Mutational analysis of a minibinder against a Fusarium protein domain

The starting design is an 81-residue minibinder that rests its second and third helices on a largely helical surface of its target, the Azaphilone pigments biosynthesis cluster protein L N-terminal domain-containing protein of Fusarium. All complex structures here are predicted, and effects on binding are inferred from their interface scores, not measured.

Target: MEALGVASSVVAVIDLSAKVLSLCFQYSREVKNARDDIERLRKEVAAFQATTEELESLVEGSRGKDLKASRRLVYAIEVGHSTLGKLAQELQPSTGRKTMSRLGVRALKWPFEREDIERAIQNLARCRDNVSLALNIDGM

Starting design: NSSSSSSREELREDFRRFKRLIRALKRLQSSSSSSSSSARRRIRRLRRRARRLYRRLLDIMFDIDEVDDDIYEFFIDFYDL

Folding the sequences together gives this model.
């Protein structure tokens, strides 16, 4: 993967993280019985976005070409992107459901079992650890 | 009560700052597409700042029972940072 490809993948992950954060907020206001799971997911996605922003800053600097060579980093970004994509897809309300919500009908239902959320959080945490490792190795 | 009122004031101030930042970013992105590397660097910096403020706003809003409708609508419809 070329240095340019890594940079655009990092930007995509950051943008997708923002979408998931917005969805977590929407669910937190409309769904009370899953508040703990929503908050746990939001915190992990926020931490992942912040760490990935540090990577974005590094990639924009003179060291971006070196980071492209790390297979562990590339895999972490790919898994992060896939995990966030699935979350966004599952959380995205349909157009009709969103309209019903604005008419005062709350139609959002938390789509995940506890095990599903724990798996997603674990995946993102591992991805974040691998990104953090790549950031530290760069300083060597 | 008084802590809730203080948190709402902080939310309103940060939300106004966020909106100003988003407007500034949109102006730069629409006018600076043919501009220098310094303009591109400024856009990236502003985007990162906007995302940090967005995360801060979310932290505040998760602790508040009531969020004004205009703030709520802005956040559920705006995630292209």

Arginines on the binder's second helix face target Asp15, Glu53, Glu56 and Glu60, while nonpolar residues from both helices gather around target Phe25. Each trial mutates the working design, the best binder so far.

Trial 1. Arg55Lys and Leu58Phe are applied together. Arg55 touches target Ala46 and Ala50, hydrogen-bonds to Gln49 and forms a salt bridge with Glu53; Leu58 lies against target Leu21 and Phe25. Predicted affinity decreases sharply, and both are dropped. No reliable binding arrangement emerges, so neither altered hydrogen bonding nor added bulk can be singled out.

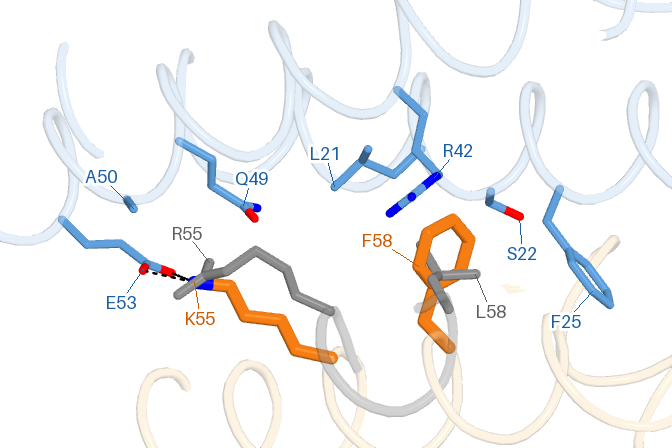
Arg55Lys and Leu58Phe near target Leu21, Phe25 and Glu53, with old side chains gray, new ones orange and target residues blue. Here and below, any dashes link polar atoms that lie close in one sampled model; a bond that most other predictions lack is treated as absent in the text.

Trial 2. Tyr54Leu replaces a ring resting on target Ser22, and Glu73Asp shortens a side chain paired with target Arg102. The variant is far inferior by the score and is discarded. Leu54 only grazes target Ala18 and Ser22, and Asp73 has no lasting partner. Shorter reach at either position could be responsible.

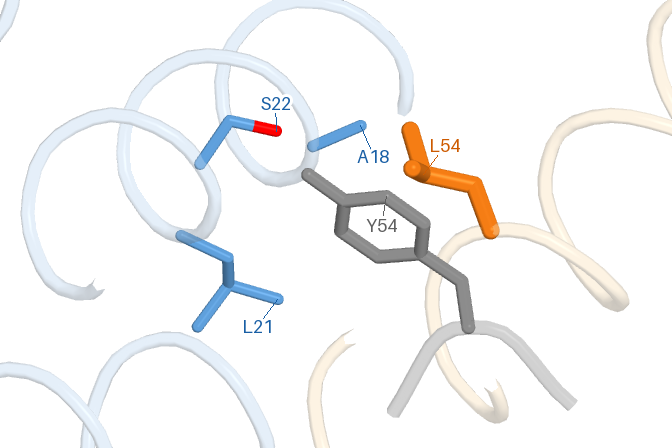
Tyr54Leu beside target Ala18, Leu21 and Ser22.

Trial 3. Arg47Glu and Arg48Tyr alter residues that form salt bridges, the first with target Asp15 and the second with Glu56 and Glu60. Predicted affinity is essentially unchanged, and the working design stands. Glu47 disengages, while Tyr48 settles against target Glu53, possibly offsetting the lost charge pairs.

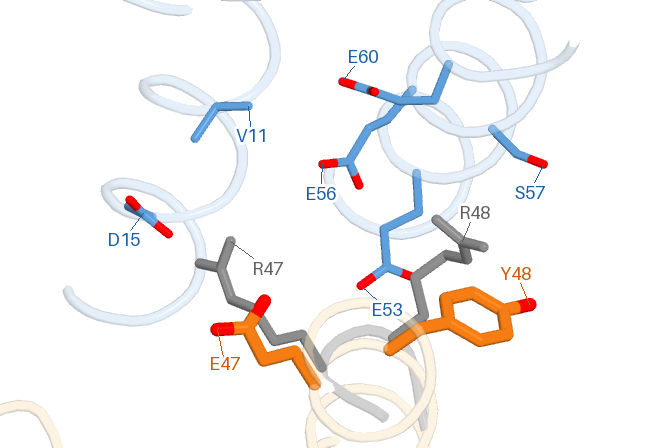
Arg47Glu and Arg48Tyr with target Asp15, Glu53, Glu56 and Glu60.

Trial 4. Met61Gln changes a residue that touches target Phe25 and hydrogen-bonds through the backbone with Arg29. It is predicted to impair binding and is not kept. Gln61 still meets Phe25, but the backbone bond is gone. A polar amide probably suits this aromatic neighbor less well than methionine does.

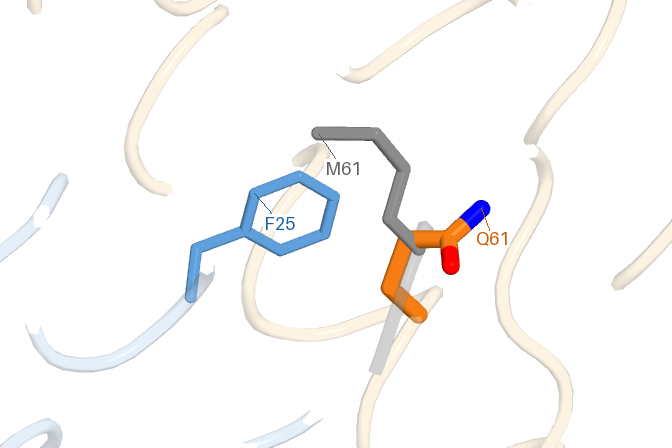
Met61Gln next to target Phe25.

Trial 5. Asp77Glu lengthens a third-helix residue with no persistent target contact. The variant is equivalent by the score and is left aside. Glu77 finds no partner either, consistent with a position outside the interface.

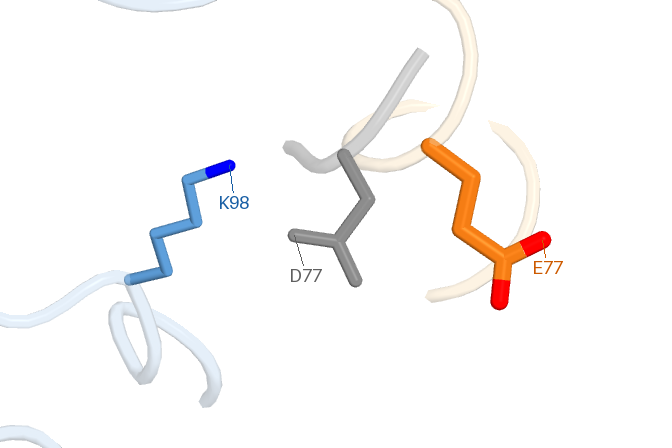
Asp77Glu and target Lys98.

Trial 6. Met61Val revisits the residue touching target Phe25 and Arg29. Binding is predicted to be similar, so methionine stays. Valine preserves both the ring contact and the backbone bond. Taken with the glutamine result, this suggests that nonpolar character matters more here than length.

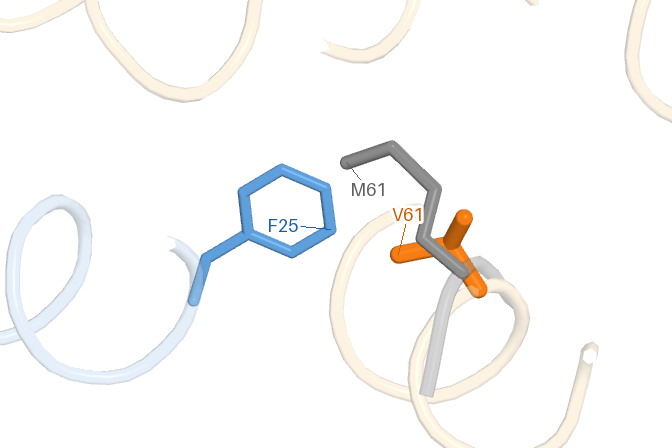
Met61Val next to target Phe25.

Trial 7. Leu81Arg replaces the binder's last residue, which only brushes target Asp15. The variant is expected to be a weaker binder and is dropped. Arg81 gains no stable partner, and elsewhere binder Arg48 loses its salt bridge to target Glu56. The local contacts do not explain the decline.

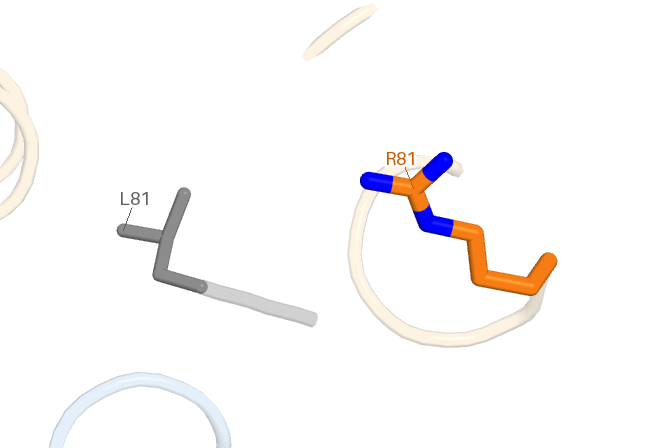
Leu81Arg with the two binder models superposed and no target residue close enough to draw.

Trial 8. Tyr54Trp enlarges the ring lying on target Ser22. The mutation is predicted to destabilize the complex, and tyrosine is retained. Trp54 hardly reaches target Ala18 and Ser22, and salt bridges from binder Arg48 to Glu56 and from Arg51 to Glu53 disappear. The rigid indole may fit poorly enough to disturb its neighbors.

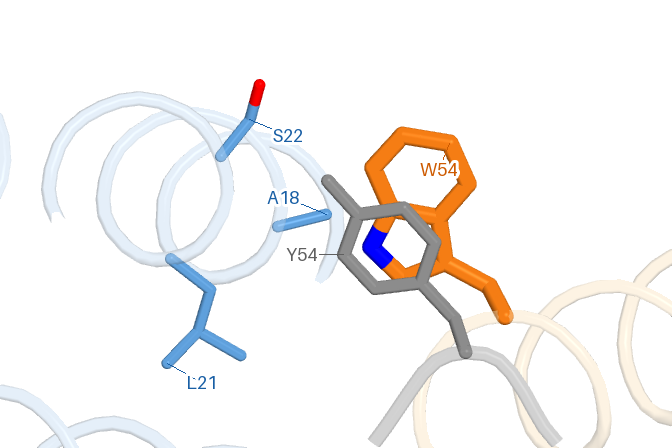
Tyr54Trp beside target Ala18, Leu21 and Ser22.

Trial 9. Arg55Ala truncates the side chain spanning target Ala46, Gln49, Ala50 and Glu53. Predicted affinity decreases, so arginine remains. Ala55 makes only marginal contact with Gln49. The likely cost is the combined loss of packing, hydrogen bonding and charge pairing.

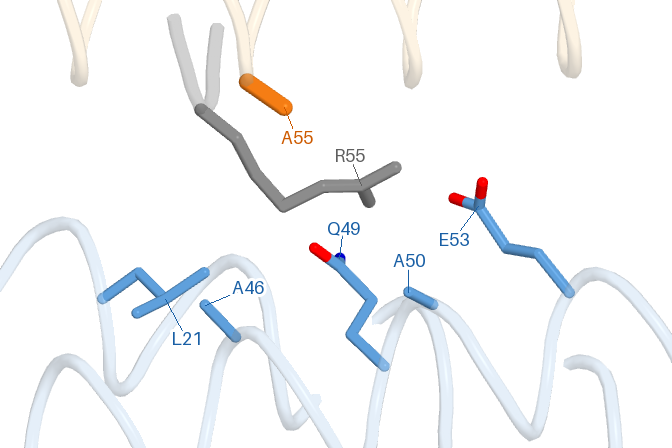
Arg55Ala facing target Ala46, Gln49, Ala50 and Glu53.

Trial 10. Ile64Tyr changes a residue whose only link is a backbone hydrogen bond with target Arg29. The score barely moves, and the mutation is not adopted. Tyr64 keeps that bond and adds no contact of its own, suggesting that this side chain matters little.

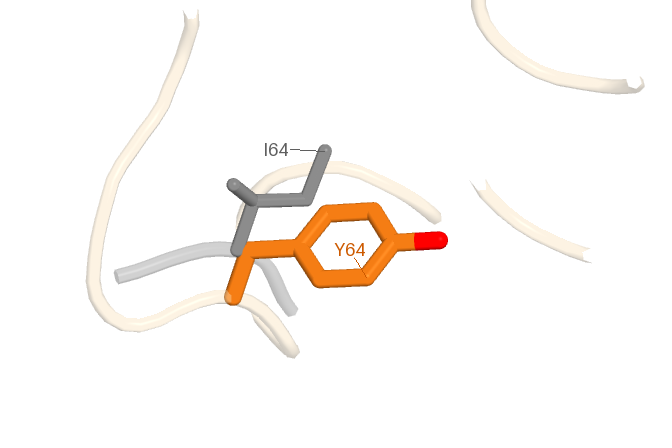
Ile64Tyr, with no target residue within drawing range.

Trial 11. Arg44Lys exchanges the basic residue that lies against target Glu60 and pairs with its charge. The variant is expected to bind about equally well, and arginine stays. Lys44 reproduces both interactions, so either positive side chain appears adequate in this arrangement.

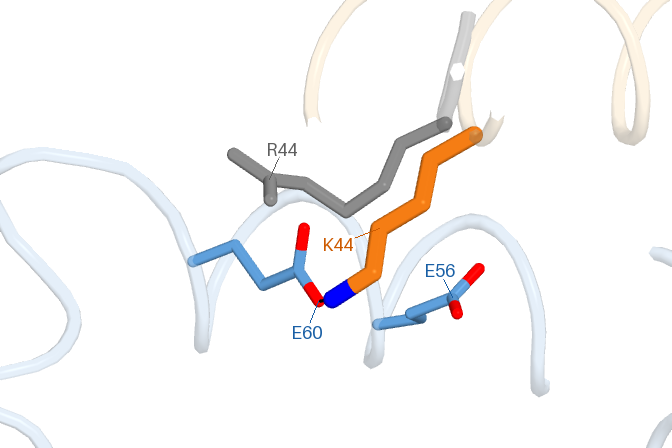
Arg44Lys near target Glu56 and Glu60.

Trial 12. Arg51Asn shortens a residue that touches target Ile14 and Glu53 and forms salt bridges with Glu53 and Glu56. Predicted affinity increases, and this becomes the working design. Asn51 rests on target Gln49 and hydrogen-bonds to Glu53. Binder Arg44 leaves Glu60 to touch Val11 and pair with Asp15 and Glu56. The compact amide may relieve crowding among the arginines, letting Arg44 take over Glu56.

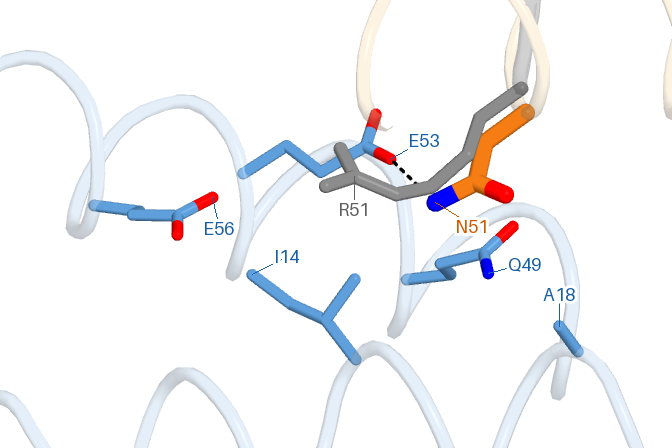
Arg51Asn among target Ile14, Gln49, Glu53 and Glu56.

Trial 13. Arg48Ala removes a side chain that now lies along target Glu53, Glu56 and Ser57, with salt bridges to Glu56 and Glu60. The result is inferior by the score and is discarded. Ala48 scarcely touches Glu53, and binder Arg44 returns to Glu60, abandoning its new partners. In this background, Arg48 seems to help hold the arrangement together.

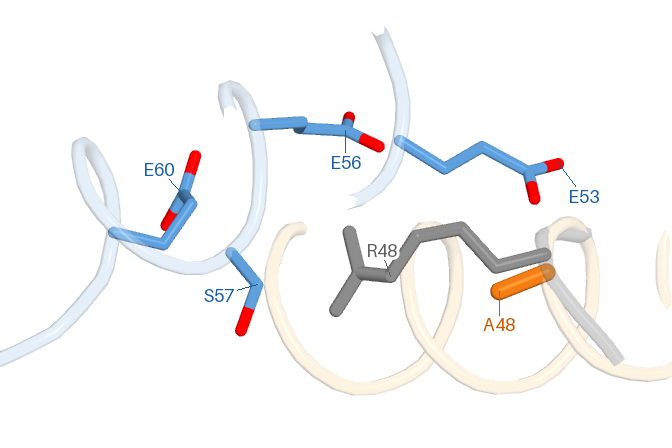
Arg48Ala opposite target Glu53, Glu56, Ser57 and Glu60.

Trial 14. Asp69Glu extends a third-helix residue that has no regular partner on the target. Predicted affinity holds level, and aspartate is kept. Glu69 is also unengaged, so the extra length apparently offers nothing.

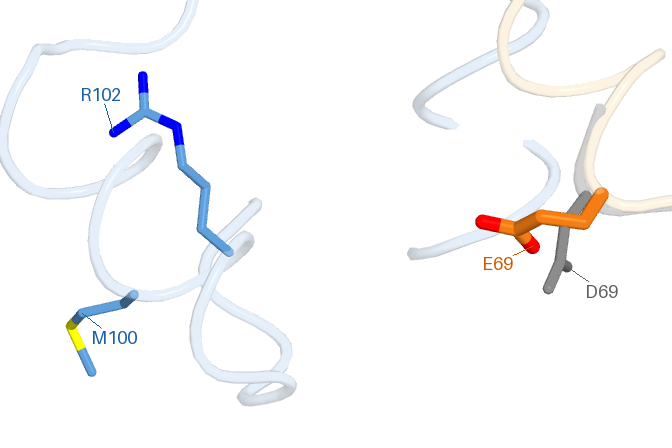
Asp69Glu with target Met100 and Arg102.

Trial 15. Val67Phe enlarges a loop residue that touches target Phe25 in the working design. It is predicted to stabilize the complex and is carried forward. Phe67 keeps that contact and also reaches target Ser28, Arg29 and Arg35. The ring probably fills space that valine leaves open, and aromatic faces generally pack well against arginines.

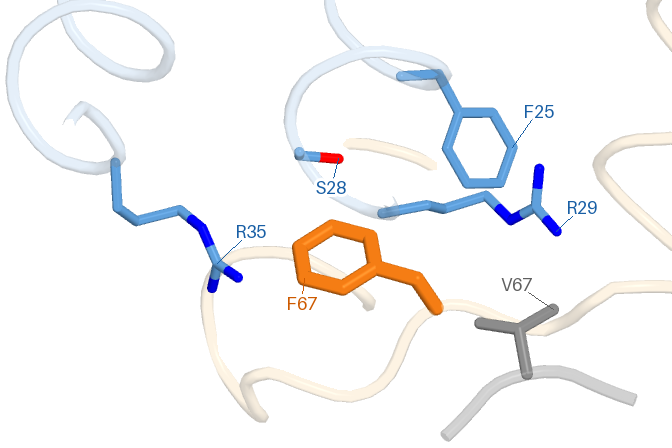
Val67Phe among target Phe25, Ser28, Arg29 and Arg35.

Trial 16. Tyr54Met and Tyr79Val are introduced together. Tyr54 now touches target Leu21 and Ser22 and hydrogen-bonds to the latter; Tyr79 touches target Ala18. The pair is predicted to improve binding, and both join the working design. Met54 gives up the hydrogen bonds but covers Ala18, Leu21 and Ser22, while Val79 meets Ala18 and Lys19. Flexible methionine may follow this surface better than branched leucine or bulky tryptophan, although neither mutation can be credited alone.

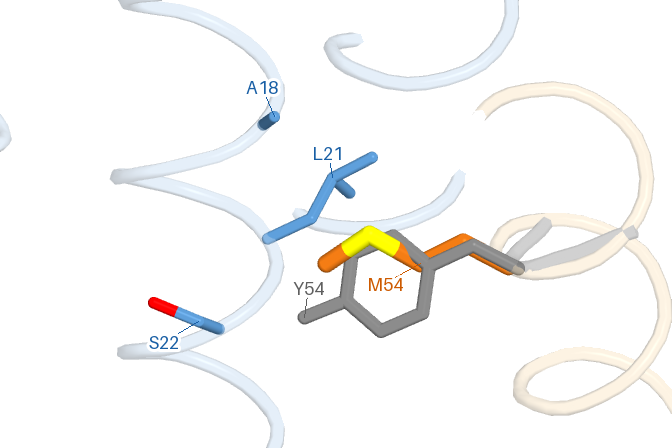
Tyr54Met beside target Ala18, Leu21 and Ser22.

Trial 17. Leu58Ile reshapes a side chain touching target Leu21, Phe25 and Arg42. The two designs are comparable by the score, and leucine remains. Ile58 loses Phe25 but holds Leu21 and Arg42, which suggests some tolerance among similarly sized aliphatic residues.

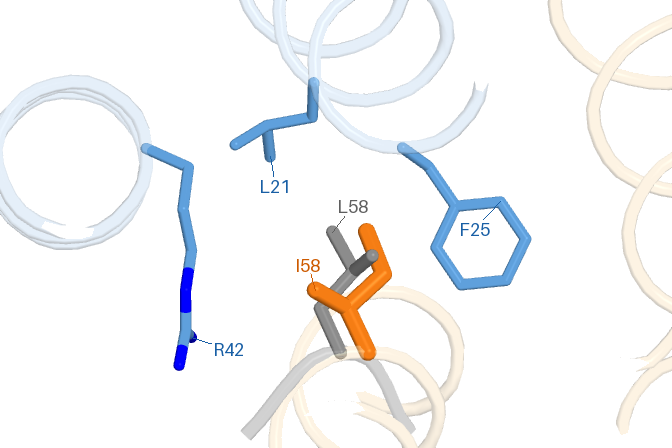
Leu58Ile with target Leu21, Phe25 and Arg42.

Trial 18. Arg48Ala is combined with Asp65Met. Arg48 still pairs with target Glu56 and Glu60, and Asp65 forms a salt bridge with target Arg35. Predicted affinity shows no real change, and neither is adopted. Ala48 again just skims Glu53, while Met65 lies against Arg35. Methionine may compensate, or the mutations adopted since trial 13 may make Arg48 less important.

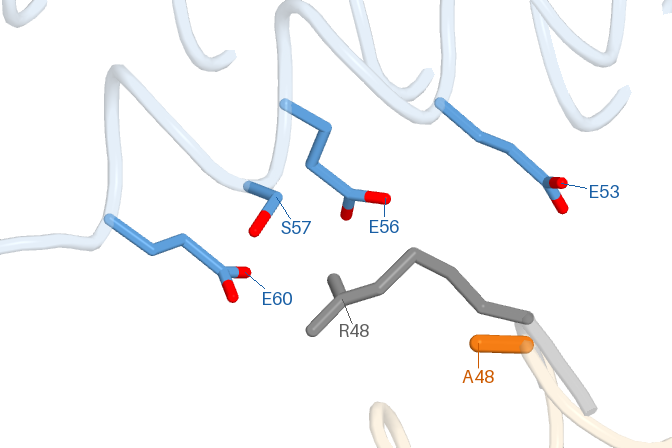
Arg48Ala near target Glu53, Glu56, Ser57 and Glu60.

Trial 19. Arg55His puts a ring in place of the side chain engaging target Ala46, Gln49, Ala50 and Glu53. The variant is expected to be a weaker binder and is dropped. The binder docks differently, with His55 only glancing off target Arg42. Shorter and mostly uncharged, histidine probably cannot sustain arginine's interactions.

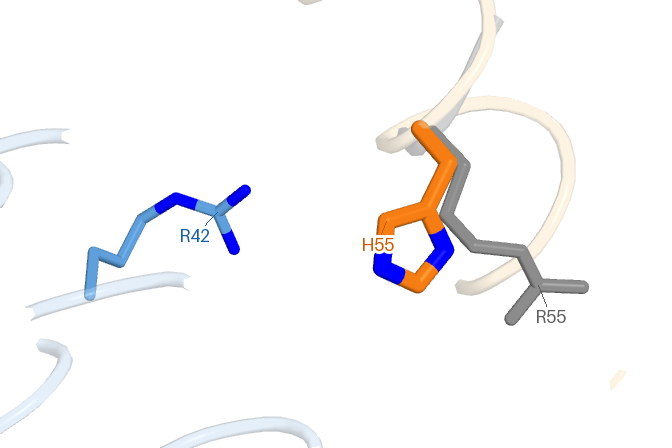
Arg55His near target Arg42, with the two binder models superposed.

The best design carries Arg51Asn, Tyr54Met, Val67Phe and Tyr79Val. It is far superior to the start by the score, and its interface is predicted with confidence.

Final design: NSSSSSSREELREDFRRFKRLIRALKRLQSSSSSSSSSARRRIRRLRRRANRLMRRLLDIMFDIDEFDDDIYEFFIDFVDL

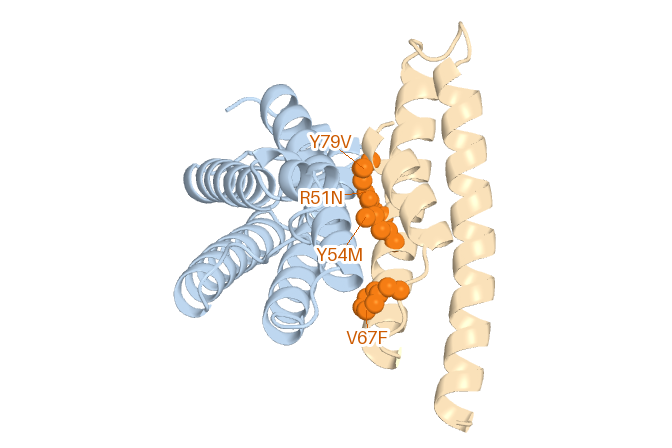
The final complex, with the target pale blue, the binder pale orange and side chains that differ from the start as orange spheres.

The predictions favor nonpolar coverage of target Phe25 and its surroundings, supplied by binder Leu58, Met61, Phe67, Ile71, Tyr72 and Phe75. Position 67 benefits from an aromatic ring, whereas 58 tolerates isoleucine and 61 valine. Binder Phe62 extends this coverage toward target Ile38 and Arg42, and Met54 and Val79, favored as a pair, cover the region around target Ala18.

Along the target's acidic stretch, the predictions favor arginine at binder position 55, a compact hydrogen-bonding amide at 51 and a basic residue at 44. Arg48 adds salt bridges, although its value depends on context. Binder Asp59, Asp65 and Asp69 complement target Arg42, Arg35 and Arg29, respectively. The changes to avoid, by these predictions, are replacing Arg55, placing glutamine at 61, tryptophan at 54 or arginine at 81, and combining Leu54 with Asp73.